Reading mutations in a minibinder for a bacterial prolyl isomerase

The target, a bacterial peptidyl-prolyl cis-trans isomerase, has this sequence: MEIEKDRVVTMHYTLRGDNGSVLDSSEGKDPLSYLHGHGNLIPGLETRIEGKTAGEEMDVQVPSGEAYGAVDPEKKFDVPRSQFPPDAELEPGSQFRAEGEGGPVVVRVDSVEGDTVKIDANHPLAGVDLNFKVKVVEVREATAEEIEHGHSHGAGGHSH

The starting design is a 90-residue minibinder: MKPMRKGSELQLDYYLRIFRAEIERAEKLGISPKEAFRELIEYLKENPNHADEKEEALEIVFEEHVAKMRRKGVPEEEIEELIEFFEKYI

Predicted starting complex, target first:
């Protein structure tokens, strides 16, 4: 059974950045199950695994323009240290939720300079070319309910 | 500012997308916010995989919805009742 629209794909992945470092992995965790062809995965990955079958392994390279896009420098700004909990560990890469007018904004600490914290509200993978190693675990037909909702209901494996 | 749970960026992004879509679908169908979030909470309880990513995503989507309700002028008493409901399970 091939990966195509309206099929549920269960896969393991390891995501590496442009320097080869592991940015994310499903190894040691449950695989990801998603409904294919409904925009639930980044388009550059979804299109490149279409037609694959269970048991296949592949390397997929996704340029940043087809992944999380370019870095927006206007999403970088300075805030006072006092906006963070007094006991918070503020290391480069630490992530926080900030309250914004449209709801929470996820920010990452770039650096701390005295009482000033430089933060970045871009997606953590903005500007990054992505290298996926994907292992297809299972491909099944979606249920009518899954298609109506536009996403998988069988997350965490097959038991249905 | 509130610290985020550590977890998979790809899985967090996935659950954010689908939880946002479910809330939007519920709104279009006239399903109450309380009912919509109750269904998502039940989903988390029945599907314990990726718990950190799902819990983070659910909290983010809930806070986004509260902000939306305030922008629409929903009475604060109604919003507070929803928050009390949500905090009972989280």
């Amino acid at each position: 059974m091939e990966i195509e629209k309206d099929r549920v794909v269960t896969m393991h992945y390891t995501l590496r950045g442009d320097n080869g470092s592991v940015l994310d992995s499903s190894e040691g965790k449950d695989p990801l199950s998603y409904l294919h062809g409904h925009g639930n995965l980044i388009p550059g990955l979804e299109t490149r695994i279409e037609g694959k079958t269970a048991g296949e392994e592949m390397d997929v390279q996704v340029p940043s323009g087809e992944a999380y896009g370019a870095v927006d420098p206007e999403k970088k700004f300075d805030v006072p240290r006092s906006q963070f909990p007094p006991d918070a560990e503020l290391e480069p890469g630490s992530q926080f939720r900030a309250e914004g007018e449209g709801g929470p904004v996820v920010v990452r600490v770039d650096s701390v300079e005295g009482d000033t914290v430089k933060i970045d509200a871009n997606h953590p993978l903005a500007g990054v070319d992505l290298n996926f190693k994907v292992k297809v675990v299972e491909v099944r037909e979606a249920t009518a309910e899954e298609i109506e909702h536009g996403h998988s209901h069988g997350a965490g494996g097959h038991s249905h | 500012m509130k610290p985020m749970r550590k977890g998979s960026e790809l899985q967090l992004d996935y659950y954010l997308r689908i939880f946002r879509a479910e809330i939007e679908r519920a709104e279009k169908l006239g399903i109450s916010p309380k009912e919509a979030f109750r269904e998502l909470i039940e989903y988390l309880k029945e599907n314990p995989n990726h718990a950190d990513e799902k819990e983070e995503a659910l909290e983010i989507v809930f806070e986004e919805h509260v902000a939306k309700m305030r922008r629409k002028g929903v009475p604060e008493e109604e919003i507070e009742e929803l928050i009390e409901f949500f905090e009972k399970y989280i």

The binder's N-terminal loop runs along the target strand from Gln95 to Ala98. Its first helix lies across the target's Tyr13, Leu32, Tyr34 and Tyr68 and reaches His149 and His151, while its third helix faces the target's Arg97 and Pro104. Nothing here is measured in a lab: the structures and the effect of each mutation are computed predictions.

Would you agree that the M1V variant is a better predicted binder than the starting design? The prediction disagrees; the two are about equal. The binder's Met1 rests against the target's Phe84, Phe96 and Ala98 and makes a backbone hydrogen bond to Gln83. Valine gives up Ala98 and that bond but still touches both phenylalanines, which suggests that a smaller nonpolar group can serve this aromatic patch. The starting design remains the best design so far.

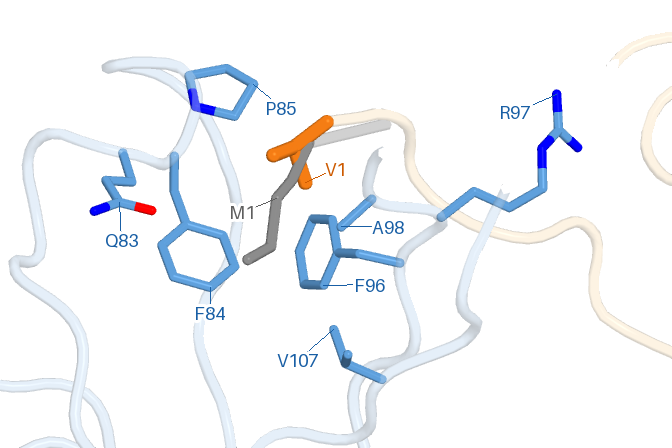
M1V is shown near the target's Gln83, Phe84 and Phe96, with the old side chain gray, the new one orange and target residues blue. Here and below, any dashes link polar atoms that lie close in one sampled model; the text counts only contacts that most of the models share.

How does N49Q affect the thermodynamic favourability of binding? It is predicted to be essentially unaffected. The binder's Asn49 sits in a loop against the target's Asp30. Glutamine carries the same amide on a longer side chain and makes the same contact, so the extra reach appears to add nothing. Asn49 stays.

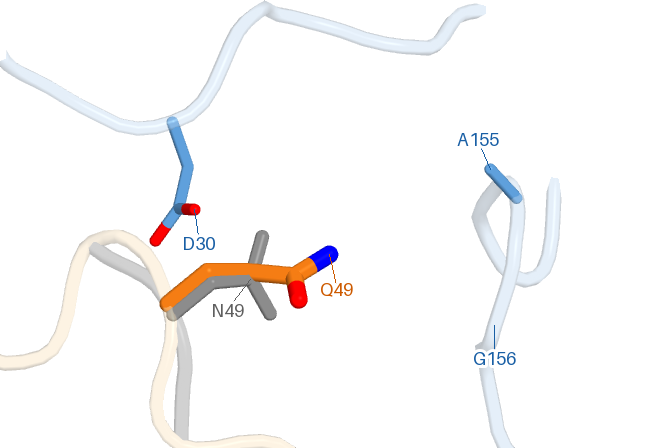
N49Q is shown with the target's Asp30, Ala155 and Gly156.

Which direction does predicted binding move with E64L? Nowhere; it stays about flat. Glu64, in the binder's third helix, leans on the target's Pro104. Leucine does too and also touches Gly103, while the binder's Arg71 shifts its hydrogen bond from the backbone of the target's Glu101 to that of Gly102. This spot seems to accept either an acidic or a nonpolar side chain, and the mutation is not kept.

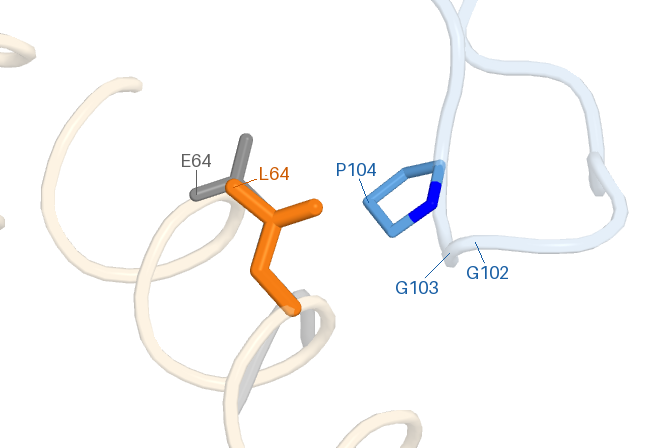
E64L is shown beside the target's Gly102, Gly103 and Pro104.

What happens to binding of the target when the binder carries L10V? It is expected to stay level. Leu10, in the binder's first helix, lies against the target's Tyr13, with its backbone hydrogen-bonded to Asp24. Valine preserves both interactions and adds some packing on Asp24, although farther along the helix the binder's Arg17 loses its bond to the target's Gly39. The shorter hydrophobic side chain seems adequate in this setting but offers no gain, so Leu10 stays.

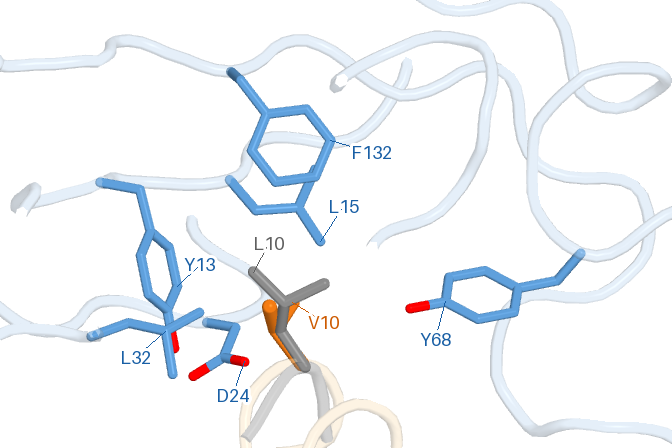
L10V is shown among the target's Tyr13, Asp24, Leu32 and Phe132.

Suppose someone claims that Y14H makes a better binder. Does the prediction agree? No; it comes out about equal. The binder's Tyr14, also in the first helix, contacts the target's Leu32, Tyr34 and Asn40 and hydrogen-bonds to the backbone of Ser33. Histidine loses Asn40 but reproduces the rest, so its smaller polar ring apparently does much the same job. The design is left unchanged.

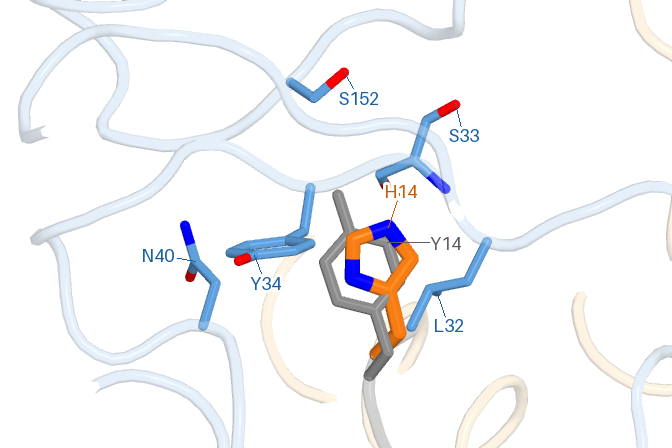
Y14H is shown with the target's Leu32, Ser33, Tyr34 and Asn40.

What does S8R do to the favourability of binding? It goes down sharply in the prediction. Ser8, just ahead of the binder's first helix, hydrogen-bonds to the target's Tyr13 and Asp24. Arginine makes neither bond and places its positive charge near the target's Lys29. Elsewhere, the binder's Met1 loses its bond to the target's Gln83, and Glu56 its salt bridge to the target's Arg97. A long, charged side chain probably cannot fit where the small hydroxyl sits, and the disturbance spreads. Ser8 is retained.

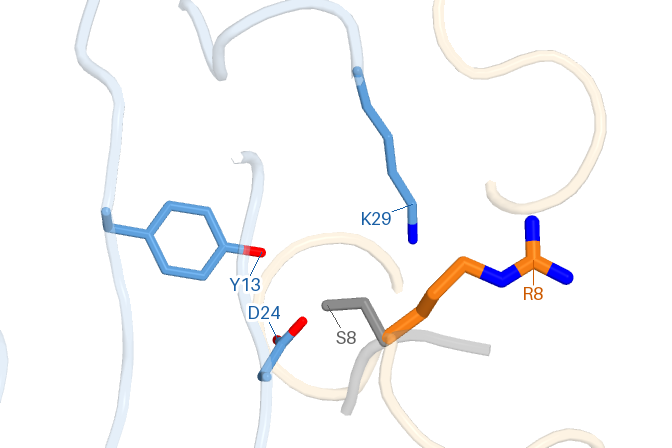
S8R is shown with the target's Tyr13, Asp24 and Lys29.

Which way does K2Y move predicted binding? Downward, and by a long way. The binder's Lys2 makes a backbone hydrogen bond to the target's Arg97, with the two positive charges close together. Tyrosine keeps the bond and removes the like-charge pairing, which would ordinarily seem helpful. The contacts do not explain this loss, and Lys2 stays.

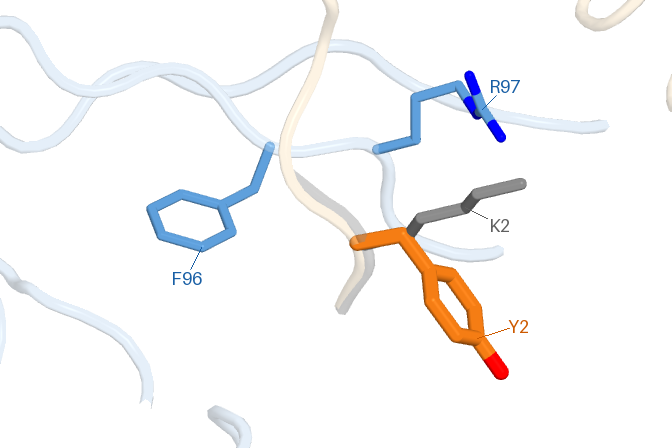
K2Y is shown beside the target's Phe96 and Arg97.

What becomes of binding when the binder carries M1T? It is expected to deteriorate. Threonine touches the target's Phe96, Arg97 and Ala98, but lacks methionine's contact with Phe84 and its backbone bond to Gln83. Valine also lacked that bond and paid no clear price. Since threonine is nearly valine's shape, with a hydroxyl in place of a methyl, the likelier cause is added polarity and the lost contact with Phe84. The mutation is dropped.

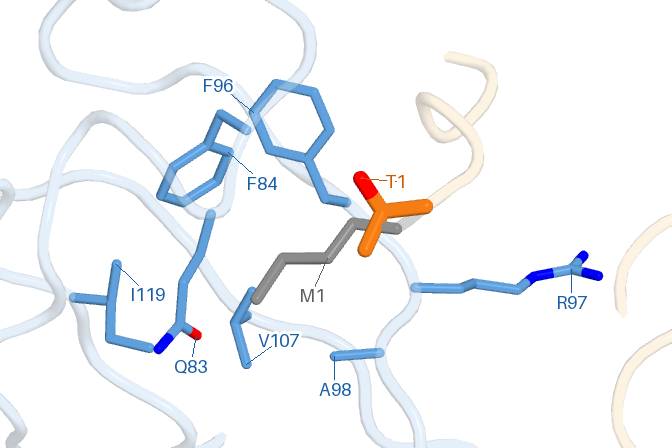
M1T is shown with the target's Phe84, Phe96, Arg97 and Ala98.

The E63N variant outdoes the best design so far: agree or disagree? Disagree; it is predicted to bind worse. Glu63, in the binder's third helix, forms a salt bridge with the target's Arg97 and touches Pro104. The shorter, neutral asparagine keeps only the proline contact. The salt bridge therefore seems to matter, even though the binder's Glu56 and Glu59 pair with the same arginine. Glu63 stays.

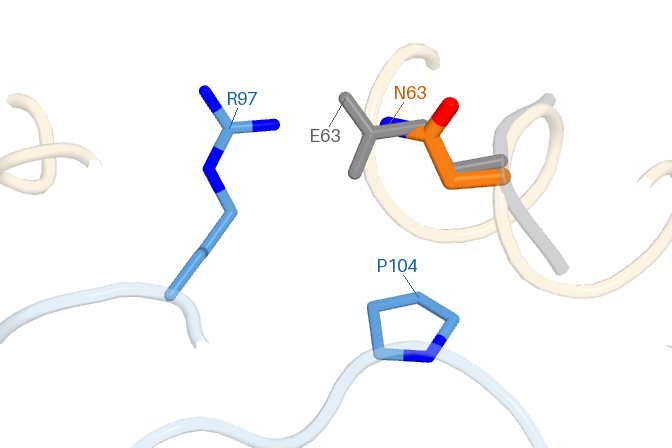
E63N is shown with the target's Arg97 and Pro104.

How is the favourability of binding affected by M1S? The computed favourability goes down. Of methionine's partners on the target, serine touches only Phe96, and the binder's nearby Met4 loses its backbone bond to the target's Gln95 and its own contact with Phe96. Together with valine and threonine, this suggests that a nonpolar first residue touching both phenylalanines helps hold the N-terminal loop in place. Met1 is kept.

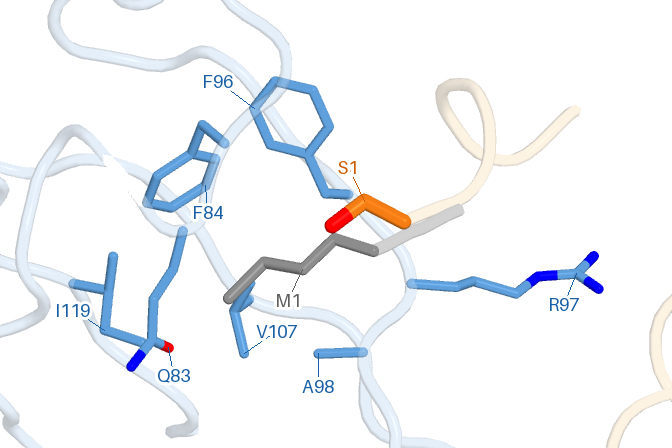
M1S is shown with the target's Gln83, Phe84 and Phe96.

In which direction does predicted binding move with E9I? Upward. Glu9, at the start of the binder's first helix, hydrogen-bonds to the target's Gln95, touches Pro124 and bonds through its backbone to Asp24. Isoleucine gives up Gln95, keeps the backbone bond and packs against Asp24, Pro124 and Leu125. Next to a proline and a leucine, hydrophobic contact is plausibly worth more than a polar bond that water can also supply. The binder's Tyr14 also gains a bond to the backbone of the target's Ser152. This variant becomes the best design so far, and the next step builds on it.

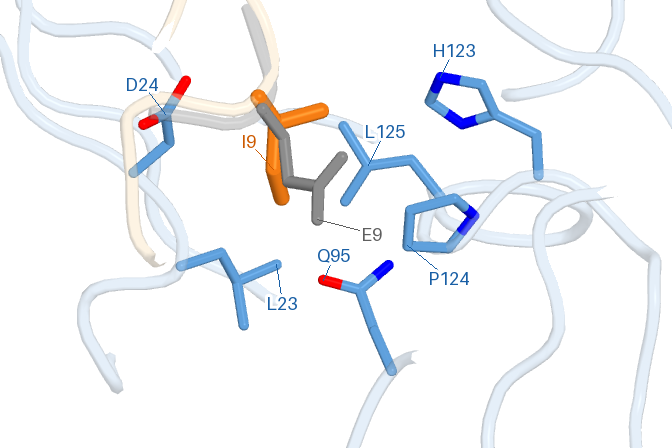
E9I is shown with the target's Asp24, Gln95, Pro124 and Leu125.

What happens to binding when E39D is added? It is predicted to stay level. Glu39, in the binder's second helix, only grazes the target's terminal His160, and the shorter aspartate has no lasting contact with the target. There is apparently little here to lose, and the mutation is not carried forward.

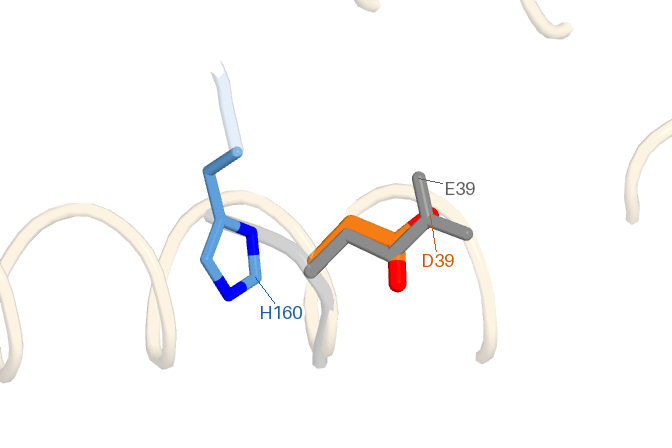
E39D is shown with the target's His160.

Is it fair to claim that Y14M improves on the best design so far? Yes; it is predicted to bind better. Methionine gives up tyrosine's hydrogen bonds to the backbone of the target's Ser33 and Ser152, but keeps Leu32, Tyr34 and Asn40 and newly reaches Leu41. Its neighbours adjust too: the binder's Leu10 picks up the target's Leu32 while losing Phe132, and the binder's Arg17 trades the target's Gly39 and Asn40 for Ile42. A flexible nonpolar chain probably fits this hydrophobic surface better than the rigid polar ring of tyrosine or histidine. The design with both E9I and Y14M is now the best design so far.

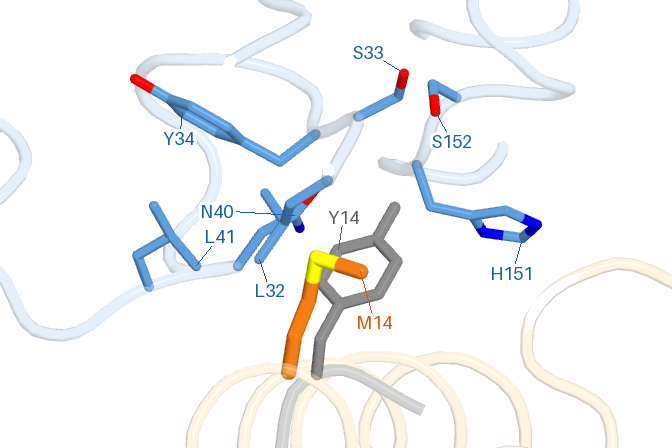
Y14M is shown among the target's Leu32, Ser33, Tyr34, Asn40 and Leu41.

How does the favourability of binding respond to Q11E? It is about unchanged in the prediction. Gln11, in the binder's first helix, now rests on the target's Leu32, and the similarly shaped glutamate does likewise. The binder's Ile9 loses its packing on the target's Asp24 at no evident cost. The new charge seems tolerated but unrewarded, so Gln11 stays.

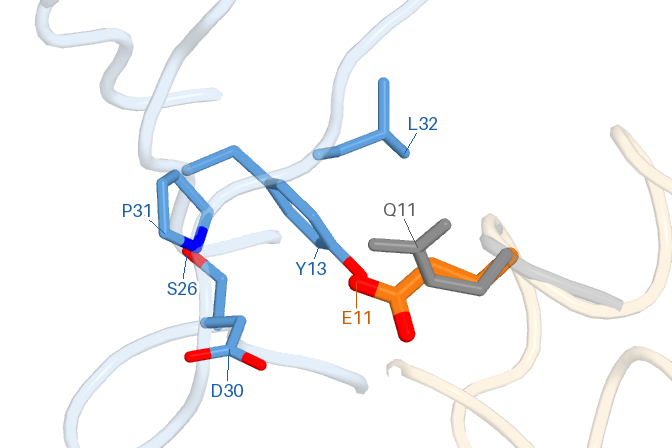
Q11E is shown with the target's Tyr13, Asp30 and Leu32.

Where does K72Q take predicted binding? Nowhere; it stays roughly flat. Neither lysine nor glutamine at this position in the binder's third helix holds a contact with the target, which probably explains why removing the charge matters so little. Lys72 is retained.

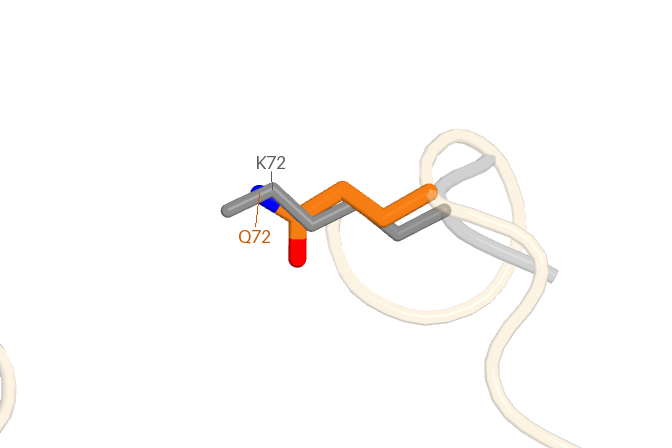
K72Q is shown with no target residue close enough to be drawn.

What happens to binding of the target with N49H? It is expected to remain level. In the best design so far, the binder's Asn49 only brushes the target's Asp30. Histidine packs against that residue and hydrogen-bonds to it, and the binder's His50 gains a bond to its backbone. As with glutamine, nothing is gained overall, perhaps because polar contacts in these loops compete with water. The mutation is set aside.

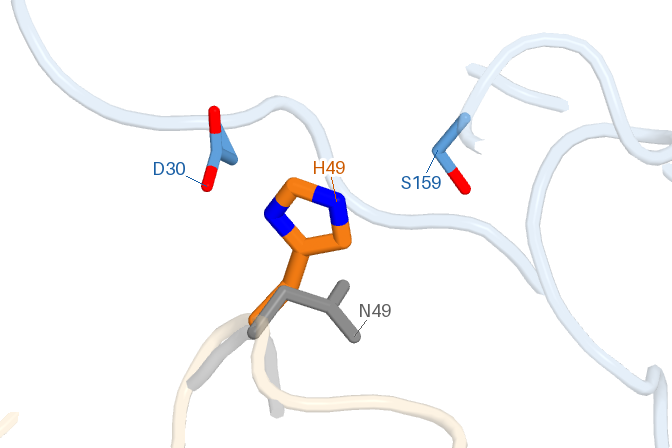
N49H is shown with the target's Asp30 and Ser159.

Would you agree that the L10A variant binds better than the best design so far? The prediction disagrees; it binds worse. The binder's Leu10 now contacts the target's Tyr13, Leu32 and Leu41. Alanine keeps Tyr13 and the backbone bond to Asp24 but falls short of both leucines, probably leaving hydrophobic space unfilled. Valine was tolerated, though it is larger than alanine and was tried before the mutations at positions 9 and 14. Leu10 stays.

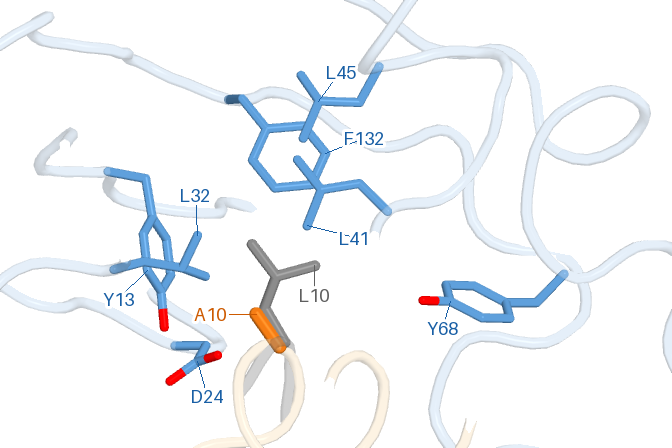
L10A is shown among the target's Tyr13, Asp24, Leu32 and Leu41.

The best design overall carries E9I and Y14M and is predicted to bind better than the starting design, with a confidently modelled interface. Its sequence is: MKPMRKGSILQLDMYLRIFRAEIERAEKLGISPKEAFRELIEYLKENPNHADEKEEALEIVFEEHVAKMRRKGVPEEEIEELIEFFEKYI

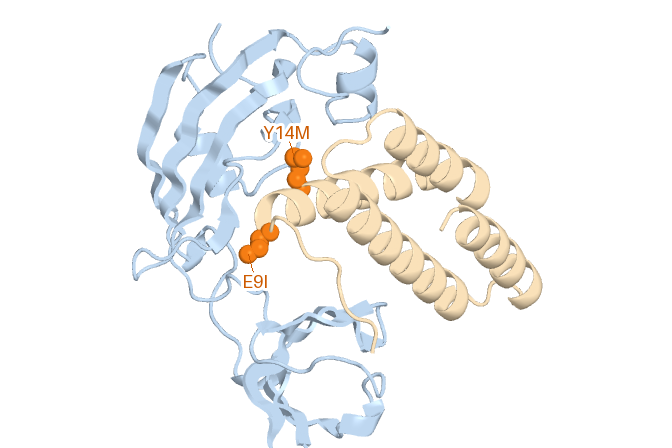
The whole final complex is shown with the target pale blue, the binder pale orange and the side chains that differ from the start as orange spheres.

For this target, the predictions favor nonpolar side chains along the binder's first helix: isoleucine at position 9 beside the target's Leu125, leucine at 10 against Tyr13, Leu32 and Leu41, and methionine at 14 against Leu32, Tyr34 and Leu41. They also favor methionine or valine at binder position 1, on the target's Phe84 and Phe96. The polar interactions they support are specific ones: the binder's small Ser8 bonded to the target's Tyr13 and Asp24, and its acidic Glu63 paired with the target's Arg97.

The predictions argue most strongly against arginine at binder position 8 and, for reasons the contacts leave unclear, tyrosine in place of Lys2. They also disfavor small polar residues at position 1, alanine at 10 and neutral asparagine at 63. The mutations tried at binder positions 11, 39, 49, 64 and 72 make little predicted difference, even where they add a hydrogen bond.